# Nanobody substitutions against a DUF4363 family protein

The starting design is a 113-residue nanobody (VHH), and the models cannot place it with confidence on its target, a DUF4363 family protein from Bacillota. All structures and outcomes here are computed, and none rests on a binding measurement.

Target sequence: MKKELIAGTLLILLLAASYYNVYWLDRFVGELEDEVILSRACMEAGQFTDAEASLRRAIDRWIAADGYTHIFIRHSEIDSATDAFYDLLSDVKARDTESAVGSTEKVMAHLQGLVGMERPTLGSIF

Starting nanobody: QVQLVESGGGLVQPGRSLRLSCAASGYLSSSSARAWYRQAPGKQRELVASILSSGTTNYADSVKGRFTISRDNGKNTVYLQMNSLKPEDTAVYYCNVILEDYWGQGTQVTVSS

The two are predicted to dock like this:
């Protein structure tokens, strides 16, 4: 009786924590993607100051979440995404729209990879 | 798929106001970033205003302080309030869903005496 209740409670807590993690990460990544894509749109329109501002907001949010993201995401993937963000920032600061488009695609791929990696893990637990 | 329909354009005198609407039909994520662009004859399309899922707004320098972008979550509609209109604002105005690159057909705004 008590062993079954303890196991059931732990399972429910694990399910709740897993659901919250997926929900938070999905929302967080969506907010970053918005800023990155706006930065690209600004670059393509020749609005370079606005492009840099938008990208810096995305980078600031990414960095600010560092402690929380390390709970869910491998260190190497975090480092790779951070590198991609700073490569994009370099292109934006240089006002190099052609390079920035390619760098944006790399950042978007890293962000989408984070979301895709979490989905199968949660579904396969049970 | 999503269809975008712009409305609210027209002919107005300088200094007057117009409010453009962009209604989306079909499924659109609540986190979709929306934008207004404009294109004057013989010129490249210009990004005028954007609104992100967070509510953060961005404006071109030429319209800051005169134009306001807003969103009605219940109607899946984005608005562009254009105050103190100038002849230089004459263009076809397009709305856009940035992440998915969906565009409307545009609405004409003409500012002249």
């Amino acid at each position: 009786m008590k062993k079954e209740l303890i196991a059931g409670t732990l399972l429910i807590l694990l399910l709740a924590a897993s659901y919250y993690n997926v929900y938070w990460l999905d929302r967080f990544v969506g907010e970053l993607e918005d800023e990155v894509i706006l930065s690209r749109a600004c670059m393509e329109a020749g609005q370079f100051t606005d492009a840099e501002a938008s990208l810096r907001r995305a980078i600031d949010r990414w960095i600010a979440a560092d402690g929380y993201t390390h709970i869910f995401i491998r260190h190497s993937e975090i480092d790779s995404a951070t590198d991609a963000f700073y490569d994009l920032l370099s292109d934006v600061k240089a006002r190099d729209t052609e390079s920035a488009v390619g760098s944006t695609e790399k950042v978007m791929a890293h962000l989408q990879g984070l979301v895709g990696m979490e989905r199968p893990t949660l579904g396969s637990i049970f | 798929q999503v269809q975008l329909v712009e409305s609210g354009g027209g002919l107005v005198q300088p200094g007057r106001s117009l409010r453009l609407s962009c209604a989306a039909s079909g499924y659109l994520s609540s986190s979709s970033a929306r934008a207004w662009y404009r294109q004057a004859p013989g010129k490249q399309r210009e990004l005028v205003a954007s609104i992100l899922s967070s509510g953060t707004t961005n404006y071109a320098d030429s319209v800051k302080g005169r134009f306001t972008i807003s969103r009605d979550n219940g109607k899946n509609t984005v608005y562009l309030q254009m105050n103190s209109l100038k002849p230089e604002d004459t263009a076809v105005y397009y709305c856009n869903v940035i992440l998915e690159d969906y565009w409307g057909q545009g609405t004409q705004v003409t500012v002249s005496s």

Residues are numbered sequentially along each chain, without an antibody numbering scheme. Each candidate makes a substitution in the best design so far and is compared with that design.

## 1. R34K

R34K, in CDR1 of the nanobody, is predicted to be helpful. The design now settles into a position on the target, although the new lysine has no consistent contact there. Lysine keeps arginine's positive charge but lacks its broad guanidinium group, so it may alter how the neighbouring loops are arranged. Any such effect is indirect, and the contacts do not reveal it. K34 is carried forward.

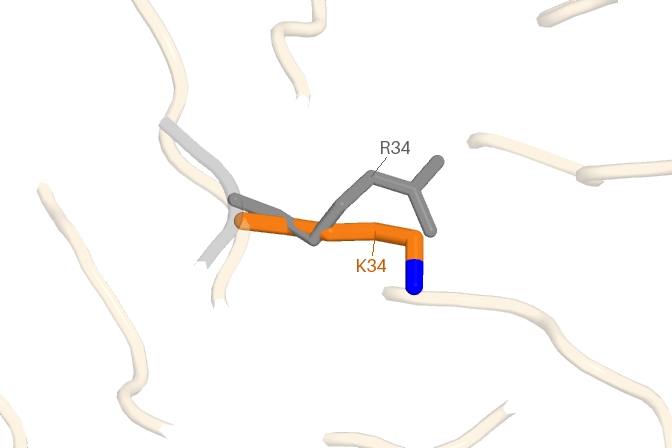
Close-up of R34K, with no target residue near enough to draw; in close-ups the old side chain is gray, the new one orange and target residues blue. Only one of the repeated predictions is pictured each time, with dashes for its possible hydrogen bonds; a bond that most other predictions lack is treated as absent in the text.

## 2. L99P

With L99P in CDR3, the candidate ranks far worse. The leucine rests against target E33 and I37, whereas the proline variant cannot be placed reliably. Proline has little reach, restricts the backbone and removes its NH group. It probably either bends the loop unfavourably or falls short of the target helix. L99 stays.

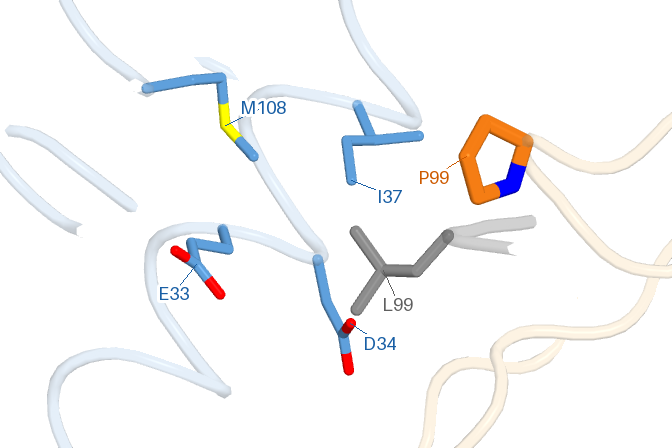
L99P, shown with target E33, D34, I37 and M108.

## 3. N58I

The CDR2 substitution N58I is expected to reduce affinity greatly. The asparagine lies against target L38, and with isoleucine the binding position becomes uncertain. A hydrophobic side chain might seem a good partner for leucine, but polar target residues, including R57, are also nearby. Isoleucine branches close to the backbone and has no hydrogen-bonding group, and either feature could be the problem. N58 is retained.

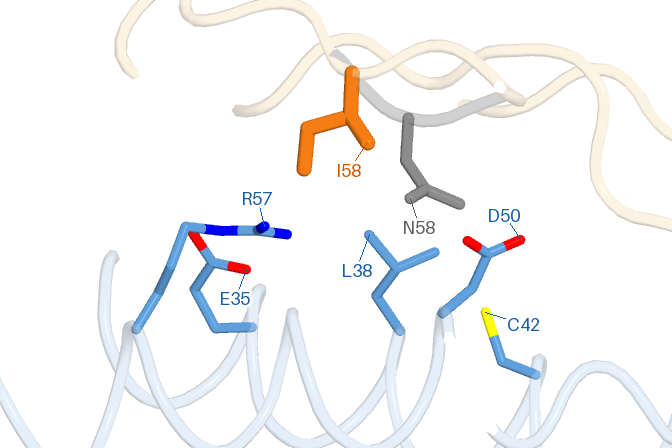
N58I among target E35, L38, C42, D50 and R57.

## 4. S53Y

S53Y, also in CDR2, is predicted to be very harmful. The serine hydrogen-bonds to target D34 through its side chain, supported by a backbone hydrogen bond. With tyrosine, no dependable arrangement of the complex emerges. Tyrosine also has a hydroxyl, but carries it at the far end of a large ring, which probably cannot fit where the loop approaches the target so closely. The substitution is dropped.

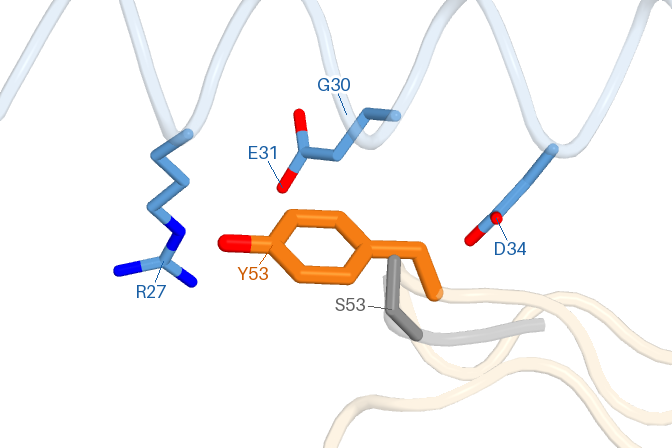
The S53Y variant laid onto the earlier design's pose, with target R27, G30, E31 and D34.

## 5. T56E

Introducing T56E into CDR2 makes the design rank much worse. The threonine only grazes target E35 and R57, yet the glutamate variant has no well-defined place on the target. Glutamate could in principle pair with R57, but it also brings negative charge near E35. The small polar threonine may simply suit this spot or support the loop's shape; its faint contacts do not settle the cause. T56 remains.

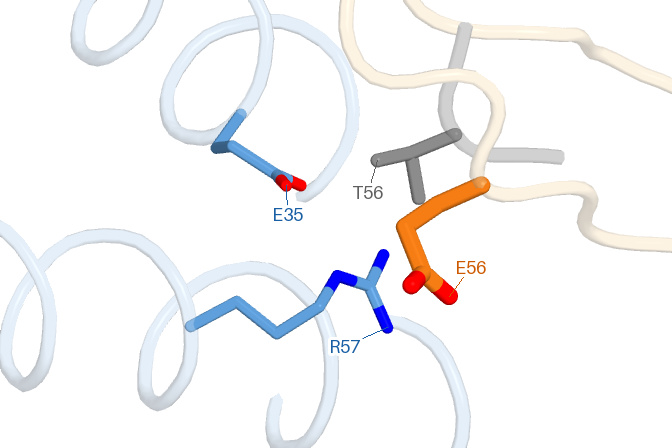
T56E beside target E35 and R57.

## 6. I98L

The CDR3 substitution I98L is predicted to be harmless, with no clear benefit. Isoleucine touches target I37, while leucine reaches both I37 and L38. The neighbouring binder L99 gains contact with target R40 and A41, but binder S50 loses contact with L38. Moving the side chain's branch point seems to redistribute the packing without improving it overall. The best design so far keeps I98.

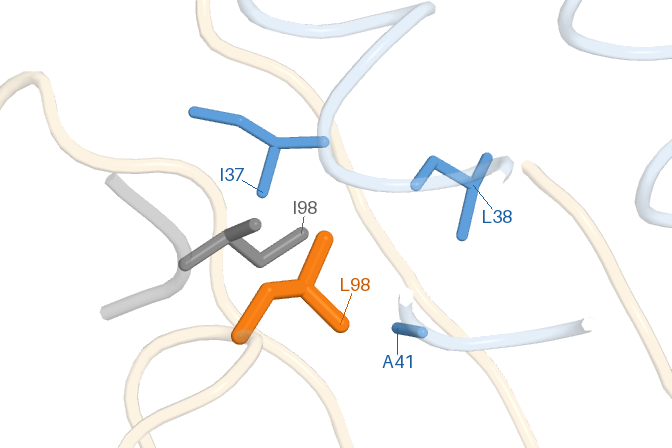
I98L with target I37, L38 and A41.

## 7. A33M

A33M in CDR1 leaves the ranking about where it was. Alanine just brushes target D34, and the longer, flexible methionine lies against both D34 and I37. Meanwhile, in CDR2, binder S50 parts from target L38 and binder S54 from target E31. The added contact in one loop may be offset by these losses in the other. The methionine is not adopted.

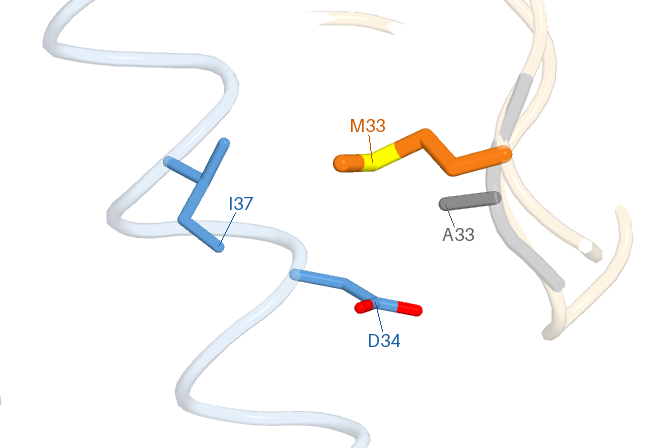
A33M next to target D34 and I37.

## 8. S53H

For S53H in CDR2, predicted affinity falls sharply. As with tyrosine, the models no longer place the nanobody reliably, so the serine's hydrogen bonds to target D34 have no dependable replacement. Histidine can donate a hydrogen bond too, but its ring needs much more room. Together, these variants suggest that the position needs a small side chain with its donor close to the backbone. S53 is kept.

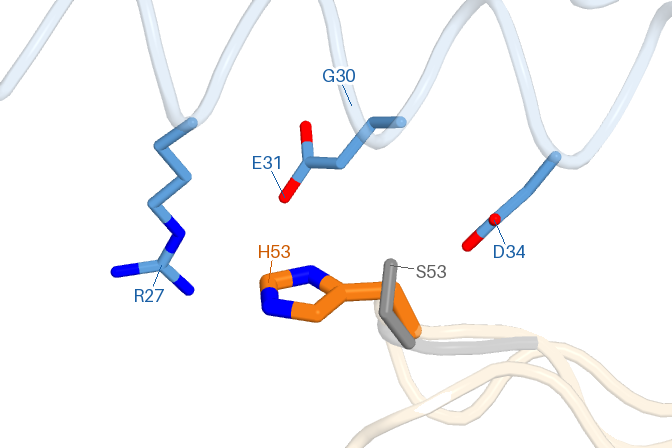
The S53H variant superposed on the earlier design's pose, with target R27, G30, E31 and D34.

## 9. L99R

L99R in CDR3 is expected to enhance affinity greatly. Leucine offers only nonpolar contact with target E33 and I37. Arginine lies along E33 and D34, forms salt bridges with both, and hydrogen-bonds to the backbone of target G30. Elsewhere, binder I98 gains contact with target L38, and framework L47 loses contact with target C42.

The chemistry suits this acidic stretch of helix: arginine's long stem can still pack, while its charged tip pairs with carboxylates that leucine cannot satisfy. That probably accounts for the gain. The best design so far becomes R34K/L99R.

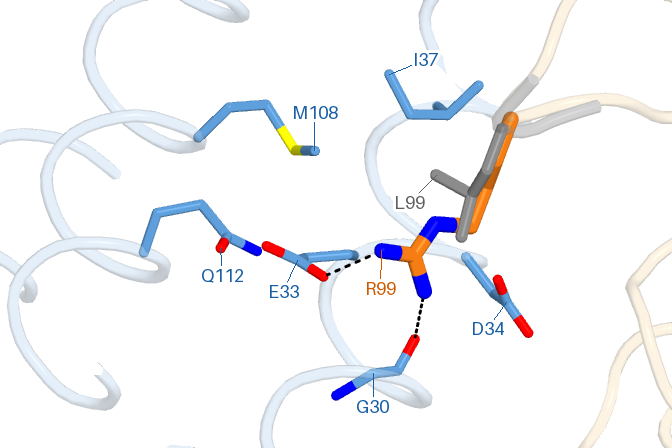
L99R with target G30, E33, D34, I37, M108 and Q112.

## 10. S50Y

The candidate with S50Y in CDR2 ranks far worse. Serine and tyrosine both touch target L38, but the surroundings change. Binder L52 loses contact with target D34 and L38, and binder L47 with target A41. In exchange, binder A33 gains a backbone hydrogen bond to D34, and R99 comes to rest against target G30. The large ring probably displaces the neighbouring leucines, costing more than the new contacts return. S50 stays.

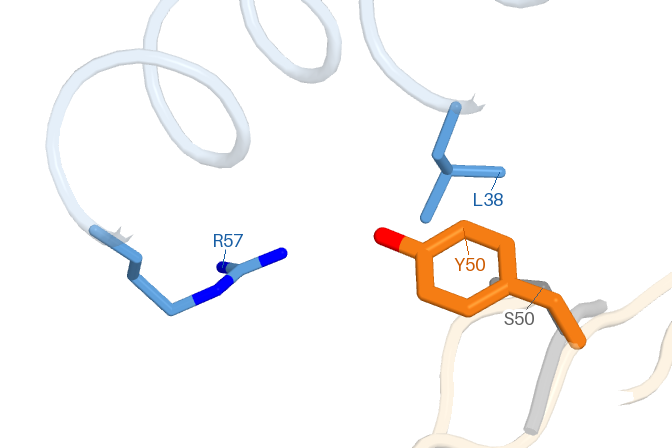
S50Y near target L38 and R57.

## 11. S54V

S54V in CDR2 is predicted to do considerable harm. Valine keeps the serine's contact with target E31, while framework L47 loses its contact with target A41. The substitution puts a branched, nonpolar group against an acidic residue, and could also strain the loop. Either may contribute, since the contact changes alone seem too small to explain the drop. The serine is retained.

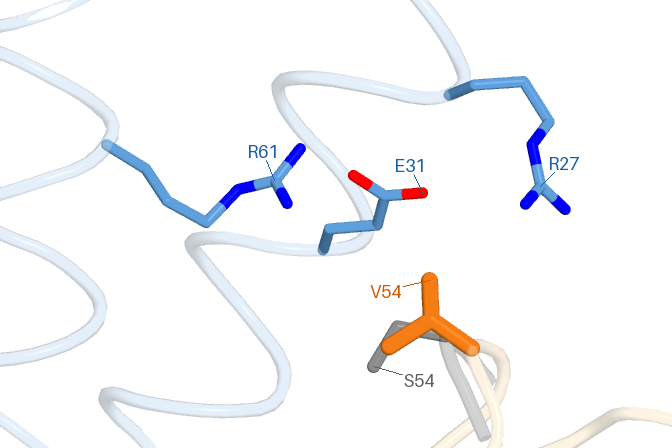
S54V with target R27, E31 and R61.

## 12. T56I

Placing T56I in CDR2 is expected to reduce affinity by a wide margin. Threonine's faint contact with target E35 and R57 gives way to an equally faint one with target R61. Binder S53 loses its backbone hydrogen bond to target D34, and binder L52 leaves target L38. In the framework, L47 shifts from target A41 to L38 and C42, while Y37 picks up A41.

The interface thus rearranges well beyond the substituted residue. With both glutamate and isoleucine faring badly, threonine's compact, polar side chain may be what keeps CDR2 well seated. T56 is kept.

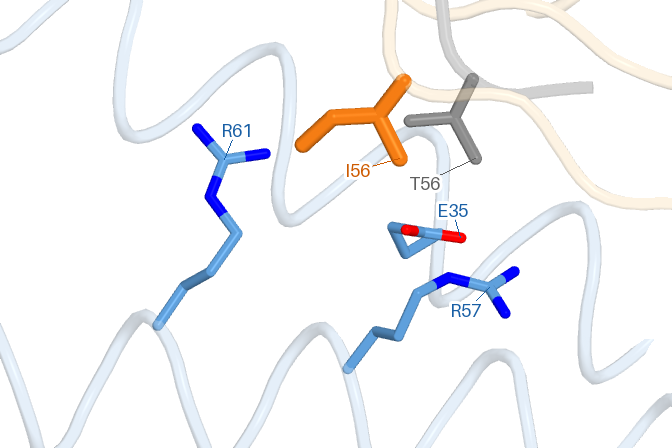
T56I with target E35, R57 and R61.

## 13. I98L

I98L in CDR3, now made alongside R99, ranks better. Isoleucine here touches target I37 and L38, whereas leucine touches only L38, so extra contact does not explain the gain. Leucine may fit more comfortably once arginine holds the loop against the target's acidic residues. The same substitution made no clear difference alongside L99, which suggests that its value depends on its neighbour. The best design so far becomes R34K/I98L/L99R.

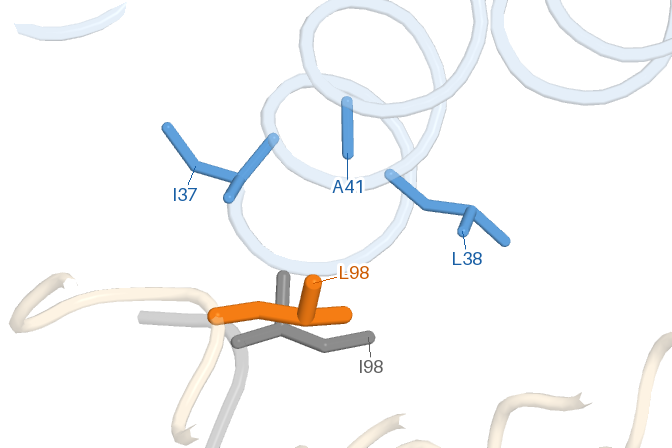
I98L, drawn with target I37, L38 and A41.

## 14. E100Y

E100Y in CDR3 is predicted to be harmless but brings no clear gain. Neither glutamate nor tyrosine makes lasting contact with the target, although binder R99 gains contact with target I37. Removing a negative charge might be expected to help against an acidic surface, but this side chain seems too far away to matter. E100 remains.

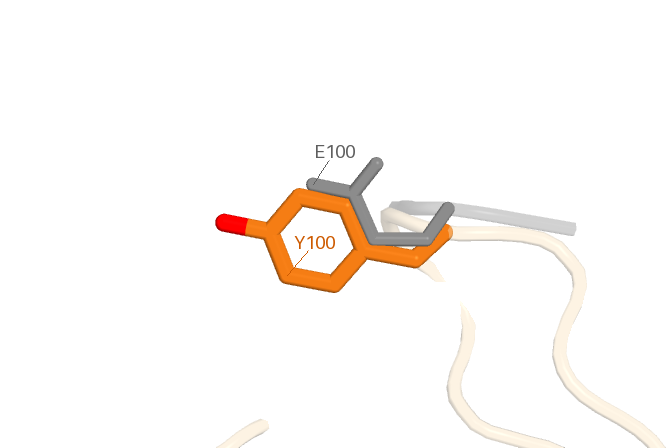
E100Y, with no target residue close enough to be drawn.

## 15. S54T

With S54T in CDR2, the design ranks worse. Threonine touches target E31 just as serine does, so the contacts offer no explanation. It keeps the hydroxyl but adds a methyl branch, and the penalty is smaller than valine's was in an earlier background. This suggests that branching is unwelcome here and that a hydroxyl softens the cost. S54 stays.

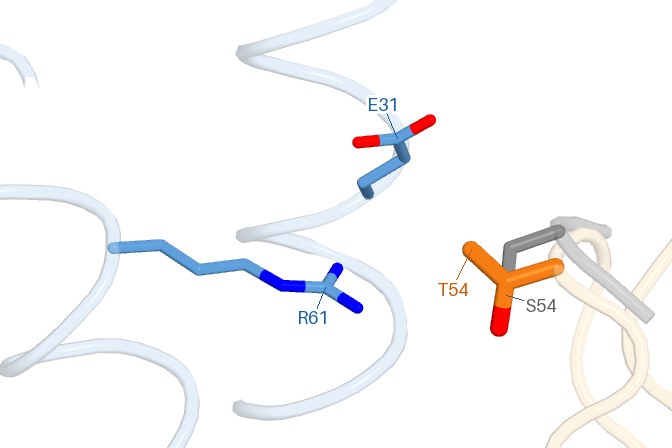
S54T beside target E31 and R61.

## 16. S31E

The CDR1 substitution S31E is expected to leave affinity essentially unchanged. Neither serine nor glutamate engages the target consistently. The position probably faces solvent, where added length and negative charge are easily accommodated. The substitution is not carried forward.

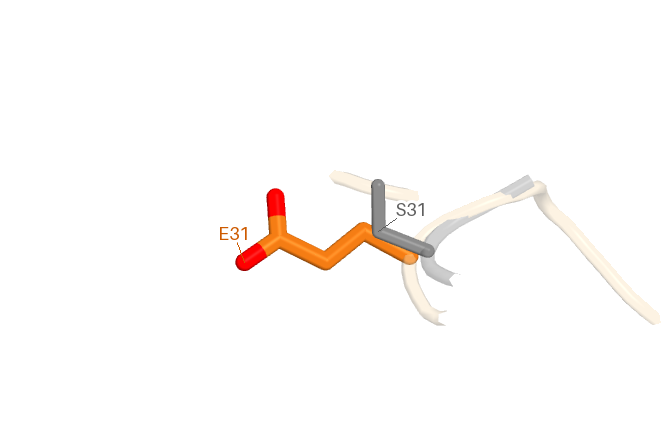
S31E, with no target residue within drawing range.

## The best design and what the target favours

The best design overall is R34K/I98L/L99R. It ranks far better than the start and has a confidently predicted interface.

Final sequence: QVQLVESGGGLVQPGRSLRLSCAASGYLSSSSAKAWYRQAPGKQRELVASILSSGTTNYADSVKGRFTISRDNGKNTVYLQMNSLKPEDTAVYYCNVLREDYWGQGTQVTVSS

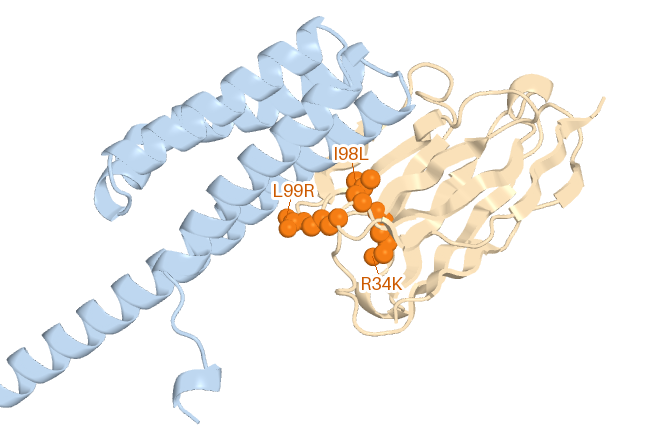
The whole final complex, with the target pale blue, the binder pale orange and side chains that differ from the start as orange spheres.

The predictions favour a binder that pairs with the acidic residues of the target helix running through G30 to A41 while covering its hydrophobic L38. In CDR3, that means arginine at 99, forming salt bridges with target E33 and D34 and a hydrogen bond to the G30 backbone. Beside it, leucine at 98 is preferred against L38. In CDR1, lysine at 34 is favoured over arginine, apparently indirectly.

In CDR2, the predictions favour compact polar side chains: S50 against target L38, S53 hydrogen-bonding to D34, S54 against E31, T56 at the margin, and N58 touching L38 and hydrogen-bonding to R57. Binder L52 adds nonpolar contact across target D34, E35 and L38.

The framework contributes too. Binder Q44 hydrogen-bonds to the backbone of target E44, and binder L47 rests on target A41 with a backbone hydrogen bond to target Q47. Binder D61 lies near the like-charged target D50, a possible repulsion that no candidate tests.

The substitutions predicted to harm the binder, and so best avoided, are rings at 50 or 53, branched side chains at 54, glutamate or isoleucine at 56, isoleucine at 58 and proline at 99. Those tried at 31, 33 and 100 are tolerated but offer no clear predicted advantage.